# Antibody Fv designs against a DUF503 protein

The target is a DUF503 domain-containing protein from Chloroflexota, possibly a single domain of it. All structures and outcomes here come from a prediction model and may not reflect real binding.

Target sequence: MIVRVSKITLILPSRSLKEKRGILKSVIDRISNRFRVSIAEVEGNDMPDIGVLGLAVVSTKSRHAESVLNKSIMFLENSRPDVEVSSIQSETVSGF

Starting Fv: VH: EVQLVESGGGLVQPKGSLKLSCAASGFDFDEHYMNWVRQAPGKGLEWVARILISFDNYVTYYADSVKDRFTISRDDSQSMLYLQMNNLKTEDTAMYYCVRTPKDYWGQGTSVTVSS VL: DIQMTQSPASLSASVGETVTITCRASGNIGTNLAWFQQKQGKSPQLLVYNVKKLADGVPSRFSGSGSGTQYSLKINSLQPEDFGSYYCQHNGRDSLTFGGGTKLEIK

The predicted pose of the binder on its target:
């Protein structure tokens, strides 16, 4: 069993924390509607234009988990052109 | 390779109608917002219309200059984008481009001439 | 609602020179700014996206910069193939907005 995790930092067009919550909810909902991934906001902050999401996929194959996460991030970029993915940190956890 | 191929342009009289088509291939069409952008002879680029994706219920947006005259639509199963243009005016004369966003890709364009 | 003011409208330069084209947004657009090159008779081609990221195949003599409302495209050591028109673009949620364009001509 392997788990691939990604933490992504987003630059958002939001100008208030209320607007940021709405954008992040929309991003989470559209990804989880299309892909079998666990996704949530994993770090809070007081910056209205910065969001941090975590994604996770459980699989038997590292290449499959990586593909699903990459496709999820690509879908975010394609379907929310007003949002930039500024950094991606990823790790595979194995041995379970 | 990404491809966008526009068609349906031509010569039309004022108050006439045309329907433009754009055949897309080489990318996941149903994941992208799609646009029409036009360029009048010797002029700059003017955004015309946008259509969102299925998740957004295919919401559409239009430039003020074409609102209520033009209708953008898409068929994700065939990877096609359309622009129905009604009540055409001479100022609609332009090259019309099908445009994918983001990481933008532009078709070669189809020419529309509105003249008496 | 965002408007893009691009300057200069035209620019005359020689091969080997360095030029800068600027674009000012009517409000903060963050990183949602791109640059396009259009050669006469051709469709626009993406040069730079997200302010400073070069599109595939674009030479490193092109560079983008800026933040907030002020953005620039710099072309170092102009080559003959660089002459043409340049446009900035904001990719908003609802629409695309283009600058008025800059025609770069050989001196």
């Amino acid at each position: 069993m392997i788990v691939r995790v990604s933490k992504i930092t987003l630059i958002l067009p939001s100008r208030s924390l209320k607007e940021k919550r709405g954008i992040l909810k929309s991003v989470i909902d559209r990804i989880s509607n299309r892909f079998r991934v666990s996704i949530a906001e994993v770090e809070g902050n007081d910056m209205p234009d910065i969001g941090v999401l975590g994604l996770a996929v459980v699989s038997t194959k590292s290449r499959h988990a990586e593909s699903v996460l990459n496709k999820s991030i690509m879908f975010l970029e394609n379907s929310r052109p007003d949002v930039e993915v500024s950094s991606i940190q990823s790790e595979t956890v194995s041995g379970f | 390779e990404v491809q966008l191929v526009e068609s349906g342009g031509g010569l039309v009289q004022p108050k006439g109608s045309l329907k433009l088509s754009c055949a897309a291939s080489g990318f996941d069409f149903d994941e992208h917002y799609m646009n029409w952008v036009r360029q009048a002879p010797g002029k700059g680029l003017e955004w015309v219309a946008r259509i969102l994706i299925s998740f957004d219920n295919y919401v559409t947006y239009y430039a003020d200059s074409v609102k209520d005259r033009f209708t953008i639509s898409r068929d994700d199963s065939q990877s096609m984008l359309y622009l129905q243009m009604n009540n055409l005016k001479t100022e609609d004369t332009a090259m019309y481009y099908c445009v994918r966003t983001p990481k933008d890709y532009w078709g070669q364009g189809t020419s529309v001439t509105v003249s008496s | 609602d965002i408007q893009m003011t691009q300057s200069p409208a035209s620019l005359s330069a020689s091969v080997g020179e360095t030029v800068t084209i600027t674009c000012r947004a009517s409000g903060n657009i963050g990183t949602n700014l791109a640059w396009f090159q259009q050669k006469q008779g051709k469709s626009p081609q993406l040069l730079v996206y997200n302010v400073k990221k070069l599109a595939d195949g674009v030479p490193s003599r092109f560079s983008g910069s800026g933040s907030g409302t002020q953005y620039s495209l710099k072309i170092n050591s102009l080559q003959p193939e660089d002459f043409g028109s340049y446009y900035c673009q904001h990719n908003g949620r609802d629409s695309l907005t283009f600058g008025g364009g800059t025609k770069l001509e050989i001196k």

The site spans a helix bearing Arg30 and Arg34, a second helix bearing Phe75, Asn78 and Ser79, and the loop and strand from Arg80 to Glu84. Binder residues carry H: (heavy chain) or L: (light chain), and target residues have no prefix. Numbering is sequential along each chain, not by an antibody scheme.

## Contacts with Asn78, Arg30 and Arg80

Design 1 is H:p.His32Tyr + L:p.Arg93Lys. H:His32 rests against Asn78 and hydrogen-bonds to it, while L:Arg93 lies near the like-charged Arg80. All told, the variant is predicted to bind much more weakly, and is dropped. No reliable complex emerges. Tyrosine may be too large beside Asn78, and lysine retains the positive charge, but their effects cannot be separated.

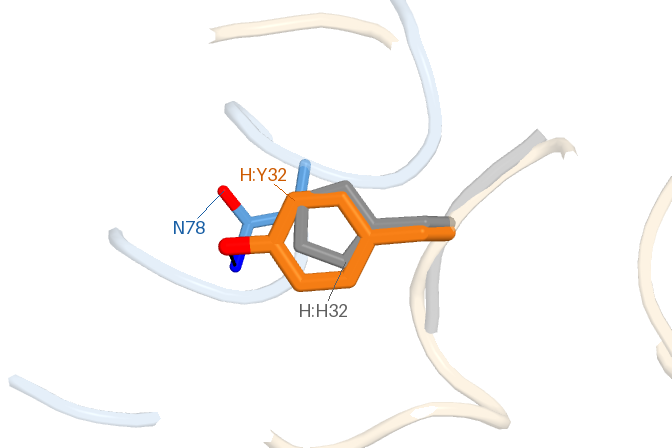
H:p.His32Tyr beside Asn78, with the old side chain gray, the new one orange and target residues blue. In every panel, a dashed line is a polar contact in that particular model; only those that persist from model to model count as bonds in the text.

Design 2, H:p.Asp56Glu, lengthens a CDR-H2 side chain that forms a salt bridge with Arg30. This edit greatly weakens predicted binding and is discarded. The model cannot place the variant with confidence. Since the charge is unchanged, the position probably depends on aspartate's shorter reach.

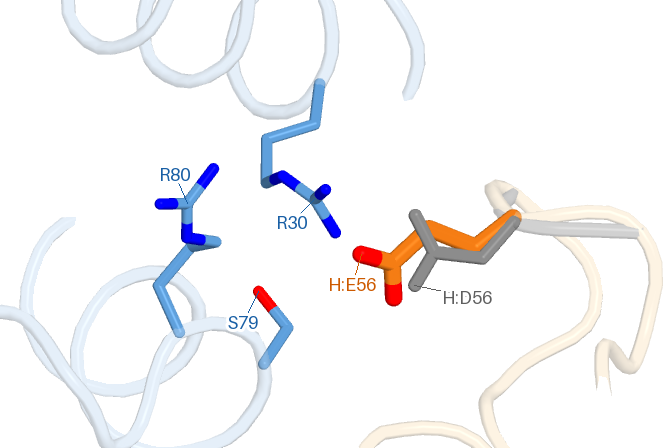
H:p.Asp56Glu laid onto the earlier pose, with Arg30, Ser79 and Arg80.

Design 3 is H:p.Thr101Ala + L:p.Arg93Tyr. H:Thr101 only grazes Asn78, and L:Arg93 faces Arg80. When both are applied, contact with the target should strengthen, making this the best design so far. H:Ala101 still grazes Asn78, while L:Tyr93 lies against Arg80 and Asp82. Exchanging charge repulsion for aromatic packing is a plausible reason, though neither edit is tested alone.

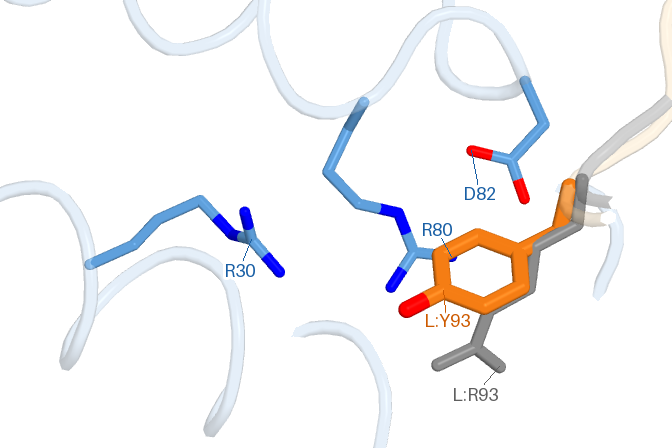
L:p.Arg93Tyr with Arg30, Arg80 and Asp82.

## Heavy-chain loops around Pro81

Design 4, H:p.Pro102Leu, replaces a CDR-H3 proline nestled against Glu77, Asn78 and Pro81. With leucine installed, the Fv is expected to be a far inferior binder, so proline stays. Leucine makes no stable contact, H:Glu31 loses its hydrogen bond to Asn78, and L:Asn32 loses hold of Asp82. The larger side chain may disturb the seating of both chains.

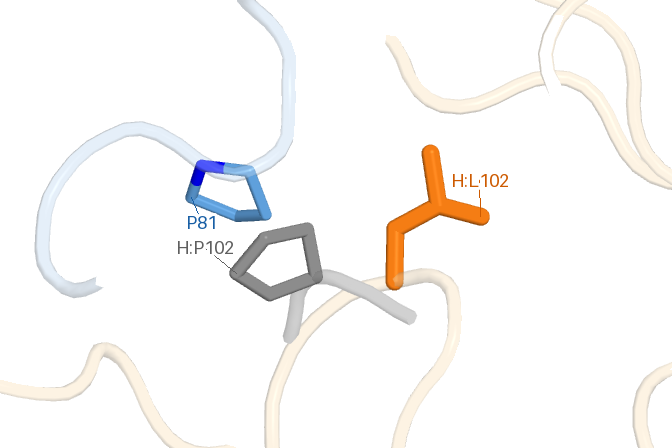
H:p.Pro102Leu near Pro81, with the old binder laid onto the new pose.

Design 5, H:p.Tyr33Trp, enlarges a CDR-H1 ring that covers Ser79 and Pro81 and hydrogen-bonds to the Ser79 backbone. All told, the variant is predicted to bind much more strongly, and becomes the best design so far. Tryptophan keeps these contacts and also reaches Arg80. H:Glu31 gains a backbone hydrogen bond with Ser79 and H:Ala101 meets Pro81, although L:Tyr93 leaves Asp82. The indole probably covers more of the loop while still donating a hydrogen bond.

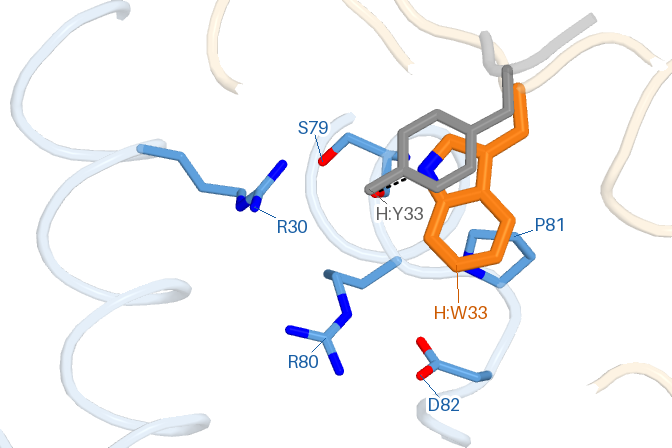
H:p.Tyr33Trp with Arg30 and the stretch from Ser79 to Asp82.

Design 6 is H:p.Trp33Ser + L:p.Ile29Tyr. H:Trp33 spans Ser79 to Pro81, whereas L:Ile29 just brushes Arg15. The pair weakens modelled binding and is not kept. H:Ser33 only skims the target, without the hydrogen bond, and L:Tyr29 is marginal at Pro13 and Arg15. L:Asn91 now meets Pro81 and L:Tyr93 regains Asp82, but this apparently cannot make up for the missing ring.

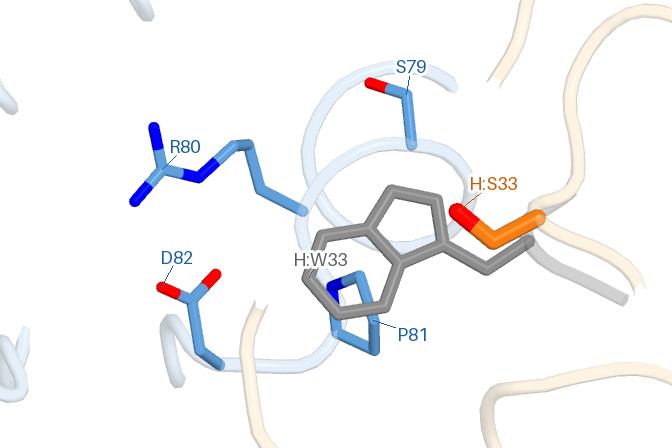
H:p.Trp33Ser beside Ser79, Arg80, Pro81 and Asp82.

Design 7, H:p.Trp33Glu + H:p.Asp56Gly, replaces both the ring over Ser79 to Pro81 and the salt-bridge partner of Arg30. When these are applied, contact with the target should weaken sharply, and the pair is rejected. The predicted placement is unreliable. Either loss could account for this, as glutamate lacks a broad flat face and glycine has no charged side chain.

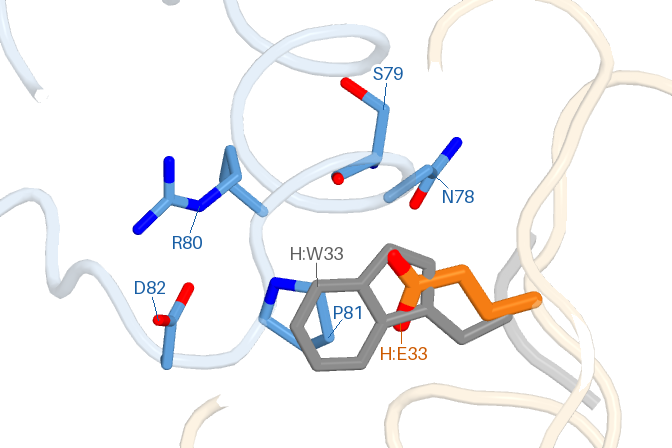
H:p.Trp33Glu laid onto the earlier pose, with Asn78 through Asp82.

## The helix face and CDR-L3

Design 8 is H:p.Asp30Ser + L:p.Asn91Val. H:Asp30 forms a salt bridge with Arg34, and L:Asn91 lightly touches Pro81 and Asp82. With both installed, the Fv is expected to be a far inferior binder and is set aside. H:Ser30 scarcely reaches Arg34, while L:Val91 rests on Pro81 and the L:Asn28 backbone gains a hydrogen bond to Arg15. The lost salt bridge may outweigh these gains, though valine could also contribute.

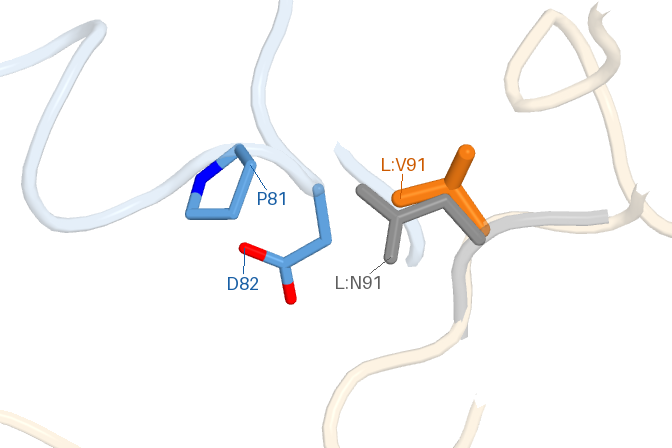
L:p.Asn91Val beside Pro81 and Asp82.

Design 9, H:p.Ile53Val, shortens a CDR-H2 side chain that leans on Phe75. All told, the variant is predicted to bind much more weakly, so isoleucine stays. Valine contacts Ser79 instead, suggesting that isoleucine's extra carbon is needed to reach the hydrophobic ring.

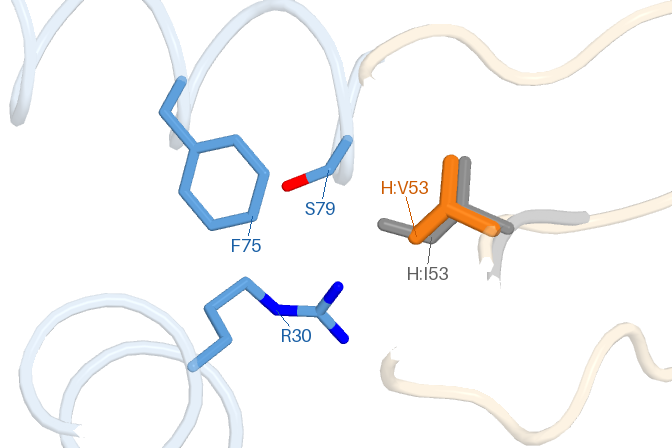
H:p.Ile53Val among Arg30, Phe75 and Ser79.

Design 10, L:p.Asn91Gly, removes the side chain at the edge of Pro81 and Asp82. This edit weakens predicted binding and is not retained. Glycine makes no lasting contact, and L:Thr31 slips off Ile11. Asparagine may help to shape the light-chain loops, a role its sparse target contacts would not reveal.

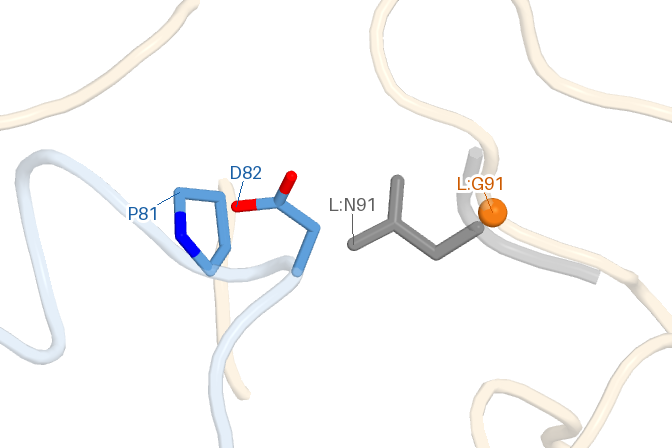
L:p.Asn91Gly near Pro81 and Asp82.

Design 11, H:p.His32Phe + H:p.Asp56Gly, alters the hydrogen-bond partner of Asn78 and the salt-bridge partner of Arg30. When both are applied, contact with the target should weaken greatly, and neither is kept. The model finds no dependable arrangement. Neither replacement can make the original polar interaction, so either may be responsible.

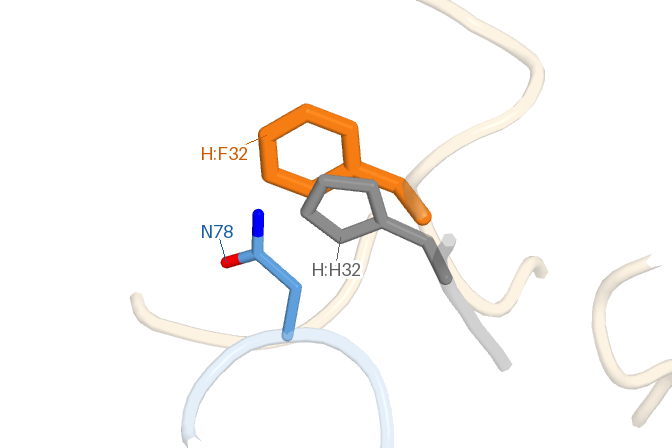
H:p.His32Phe beside Asn78.

Design 12 is H:p.Phe55Trp + L:p.Asn91Asp. H:Phe55 lies along Asp29, Arg30 and Asn33, and L:Asn91 borders Pro81 and Asp82. With these installed, the Fv is expected to be a much poorer binder and is dropped. H:Trp55 keeps only Arg30 and Asn33, and L:Asp91 has no consistent contact. Although L:Tyr93 regains Asp82, H:Trp33 loses its packing against Ser79 and Arg80, and H:Ile53 leaves Phe75. The larger ring may displace its neighbours, or the new acid may be repelled by Asp82.

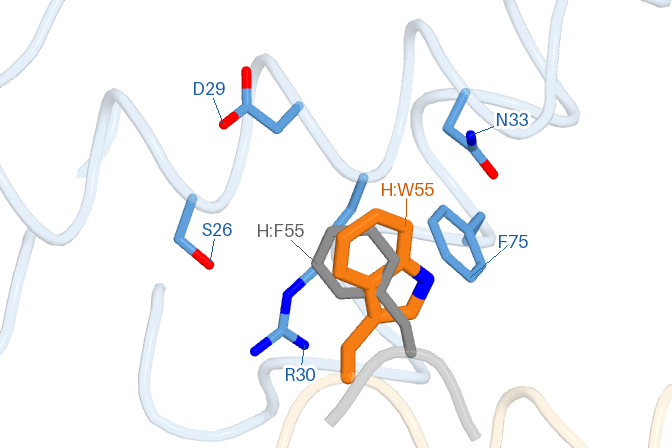
H:p.Phe55Trp with Ser26, Asp29, Arg30, Asn33 and Phe75.

## From Phe75 to the Glu84 strand

Design 13 is H:p.Pro102Ala + L:p.Asn50His. H:Pro102 touches Glu77, Asn78 and Pro81, and L:Asn50 in CDR-L2 sits against Glu84. All told, the variant is predicted to bind more strongly, and becomes the best design so far. H:Ala102 retains only Asn78, and H:Ala101 loses Pro81. L:His50 stays against Glu84, where L:Lys53 now adds packing to its salt bridge. The gain may come from a closer fit at Glu84, with the small alanine tolerated, but the edits are not tested separately.

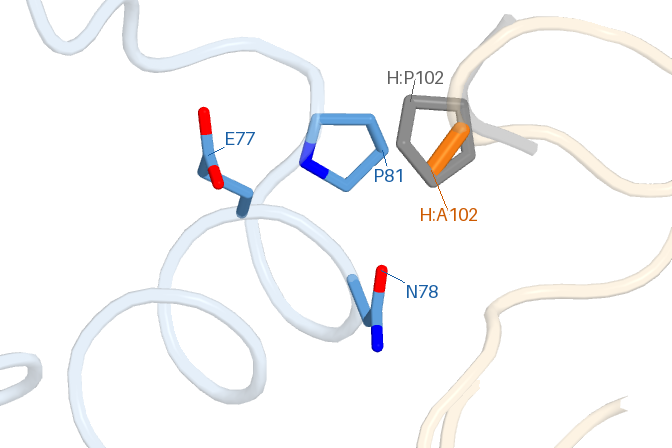
H:p.Pro102Ala with Glu77, Asn78 and Pro81.

Design 14, H:p.His32Lys + H:p.Ala102Met, changes two residues that both rest against Asn78. The pair greatly weakens modelled binding and is discarded. No trustworthy complex is obtained. Long side chains may crowd this spot, consistent with the result for leucine at H:102.

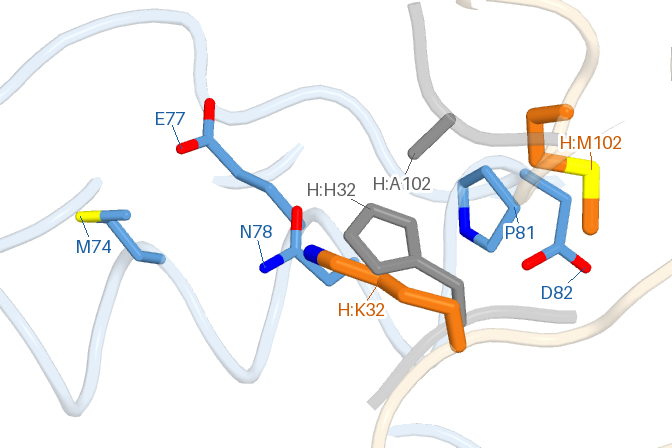
H:p.His32Lys + H:p.Ala102Met laid onto the earlier pose, with Met74, Glu77, Asn78, Pro81 and Asp82.

Design 15 is H:p.Trp33Glu + L:p.Thr31Tyr. H:Trp33 now covers Ser79 through Asp82 and still bonds to the Ser79 backbone, while L:Thr31 touches Ile11 and hydrogen-bonds to Glu84. When both are applied, contact with the target should weaken sharply, so neither is carried forward. The placement is again uncertain. Losing the indole is a likely cause, though a bulky tyrosine could also disrupt the Glu84 contact.

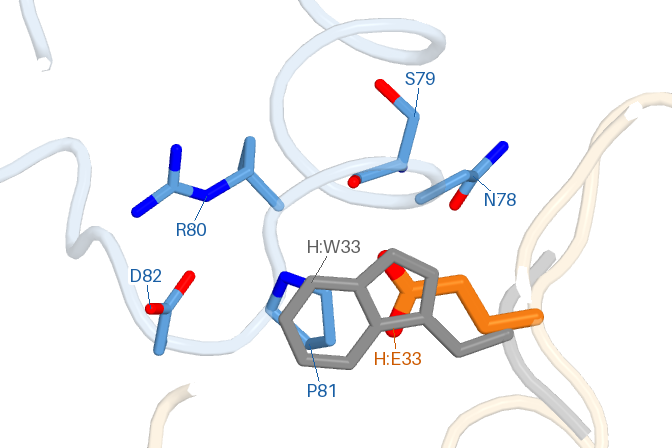
H:p.Trp33Glu laid onto the earlier pose, with the stretch from Asn78 to Asp82.

Design 16 applies H:p.Ile53Val to the current background, where isoleucine still meets Phe75. With valine installed, the Fv is expected to be a far inferior binder, and the edit is rejected. Valine merely brushes Arg30 and Ser79, and H:Ala102 loses Asn78. The absence of the Phe75 contact in both backgrounds supports a need for isoleucine's length.

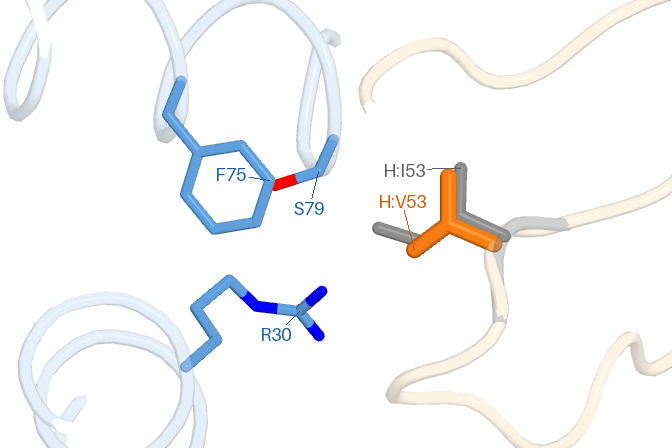
H:p.Ile53Val with Arg30, Phe75 and Ser79.

Design 17 is L:p.Asn32Leu + L:p.Tyr93Arg. L:Asn32 lies against Asp82 and hydrogen-bonds to its backbone, and L:Tyr93 rests on Arg80. All told, the variant is predicted to bind more weakly, and is not kept. Leucine preserves the packing but not the hydrogen bond, and arginine puts a positive charge back beside Arg80. Both changes plausibly contribute.

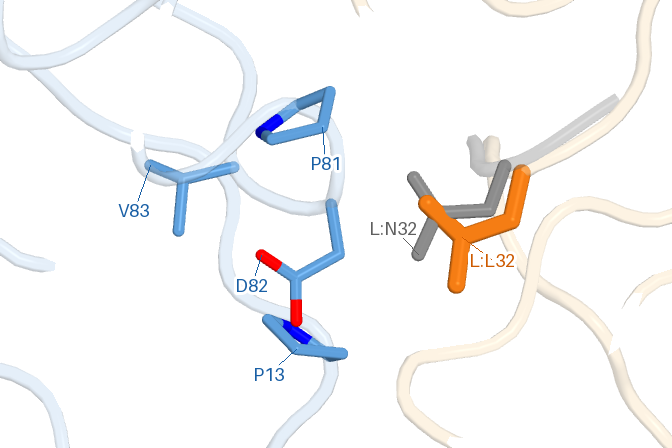
L:p.Asn32Leu with Pro13, Pro81, Asp82 and Val83.

## The complete interface

Design 13 is the best overall, carrying H:p.Tyr33Trp + H:p.Thr101Ala + H:p.Pro102Ala + L:p.Asn50His + L:p.Arg93Tyr. Its interface is modelled with confidence, and its predicted binding is far stronger than that of the starting Fv.

Final Fv: VH: EVQLVESGGGLVQPKGSLKLSCAASGFDFDEHWMNWVRQAPGKGLEWVARILISFDNYVTYYADSVKDRFTISRDDSQSMLYLQMNNLKTEDTAMYYCVRAAKDYWGQGTSVTVSS VL: DIQMTQSPASLSASVGETVTITCRASGNIGTNLAWFQQKQGKSPQLLVYHVKKLADGVPSRFSGSGSGTQYSLKINSLQPEDFGSYYCQHNGYDSLTFGGGTKLEIK

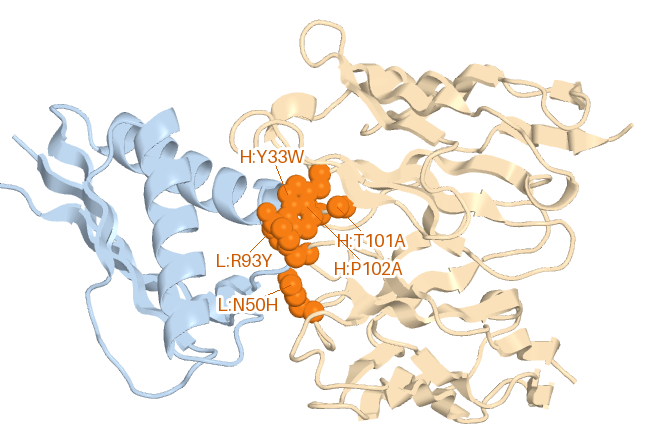
The final complex, with the target pale blue, the binder pale orange and side chains that differ from the start as orange spheres.

## What the predictions favor

At the centre, the predictions favor a broad aromatic hydrogen-bond donor at H:33, with tryptophan covering Ser79 to Asp82. Beside Asn78, they favor histidine at H:32 and a compact residue at H:102. On the helix face, acids at H:30, H:31 and H:56 pair with Arg34 and Arg30, H:Ile53 reaches Phe75, and H:Phe55 lies along Asp29, Arg30 and Asn33. The favored light chain offers threonine, histidine and lysine around Glu84 (L:31, L:50 and L:53), asparagines at L:32 and L:91 by Asp82, and an uncharged ring at L:93 against Arg80.

Single edits argue against lengthening H:Asp56, shortening H:Ile53, placing leucine at H:102 or reducing L:Asn91 to glycine. Paired edits suggest, less firmly, avoiding small or acidic residues at H:33, larger residues at H:32 and H:55, loss of the helix salt bridges, and positive charge next to Arg80.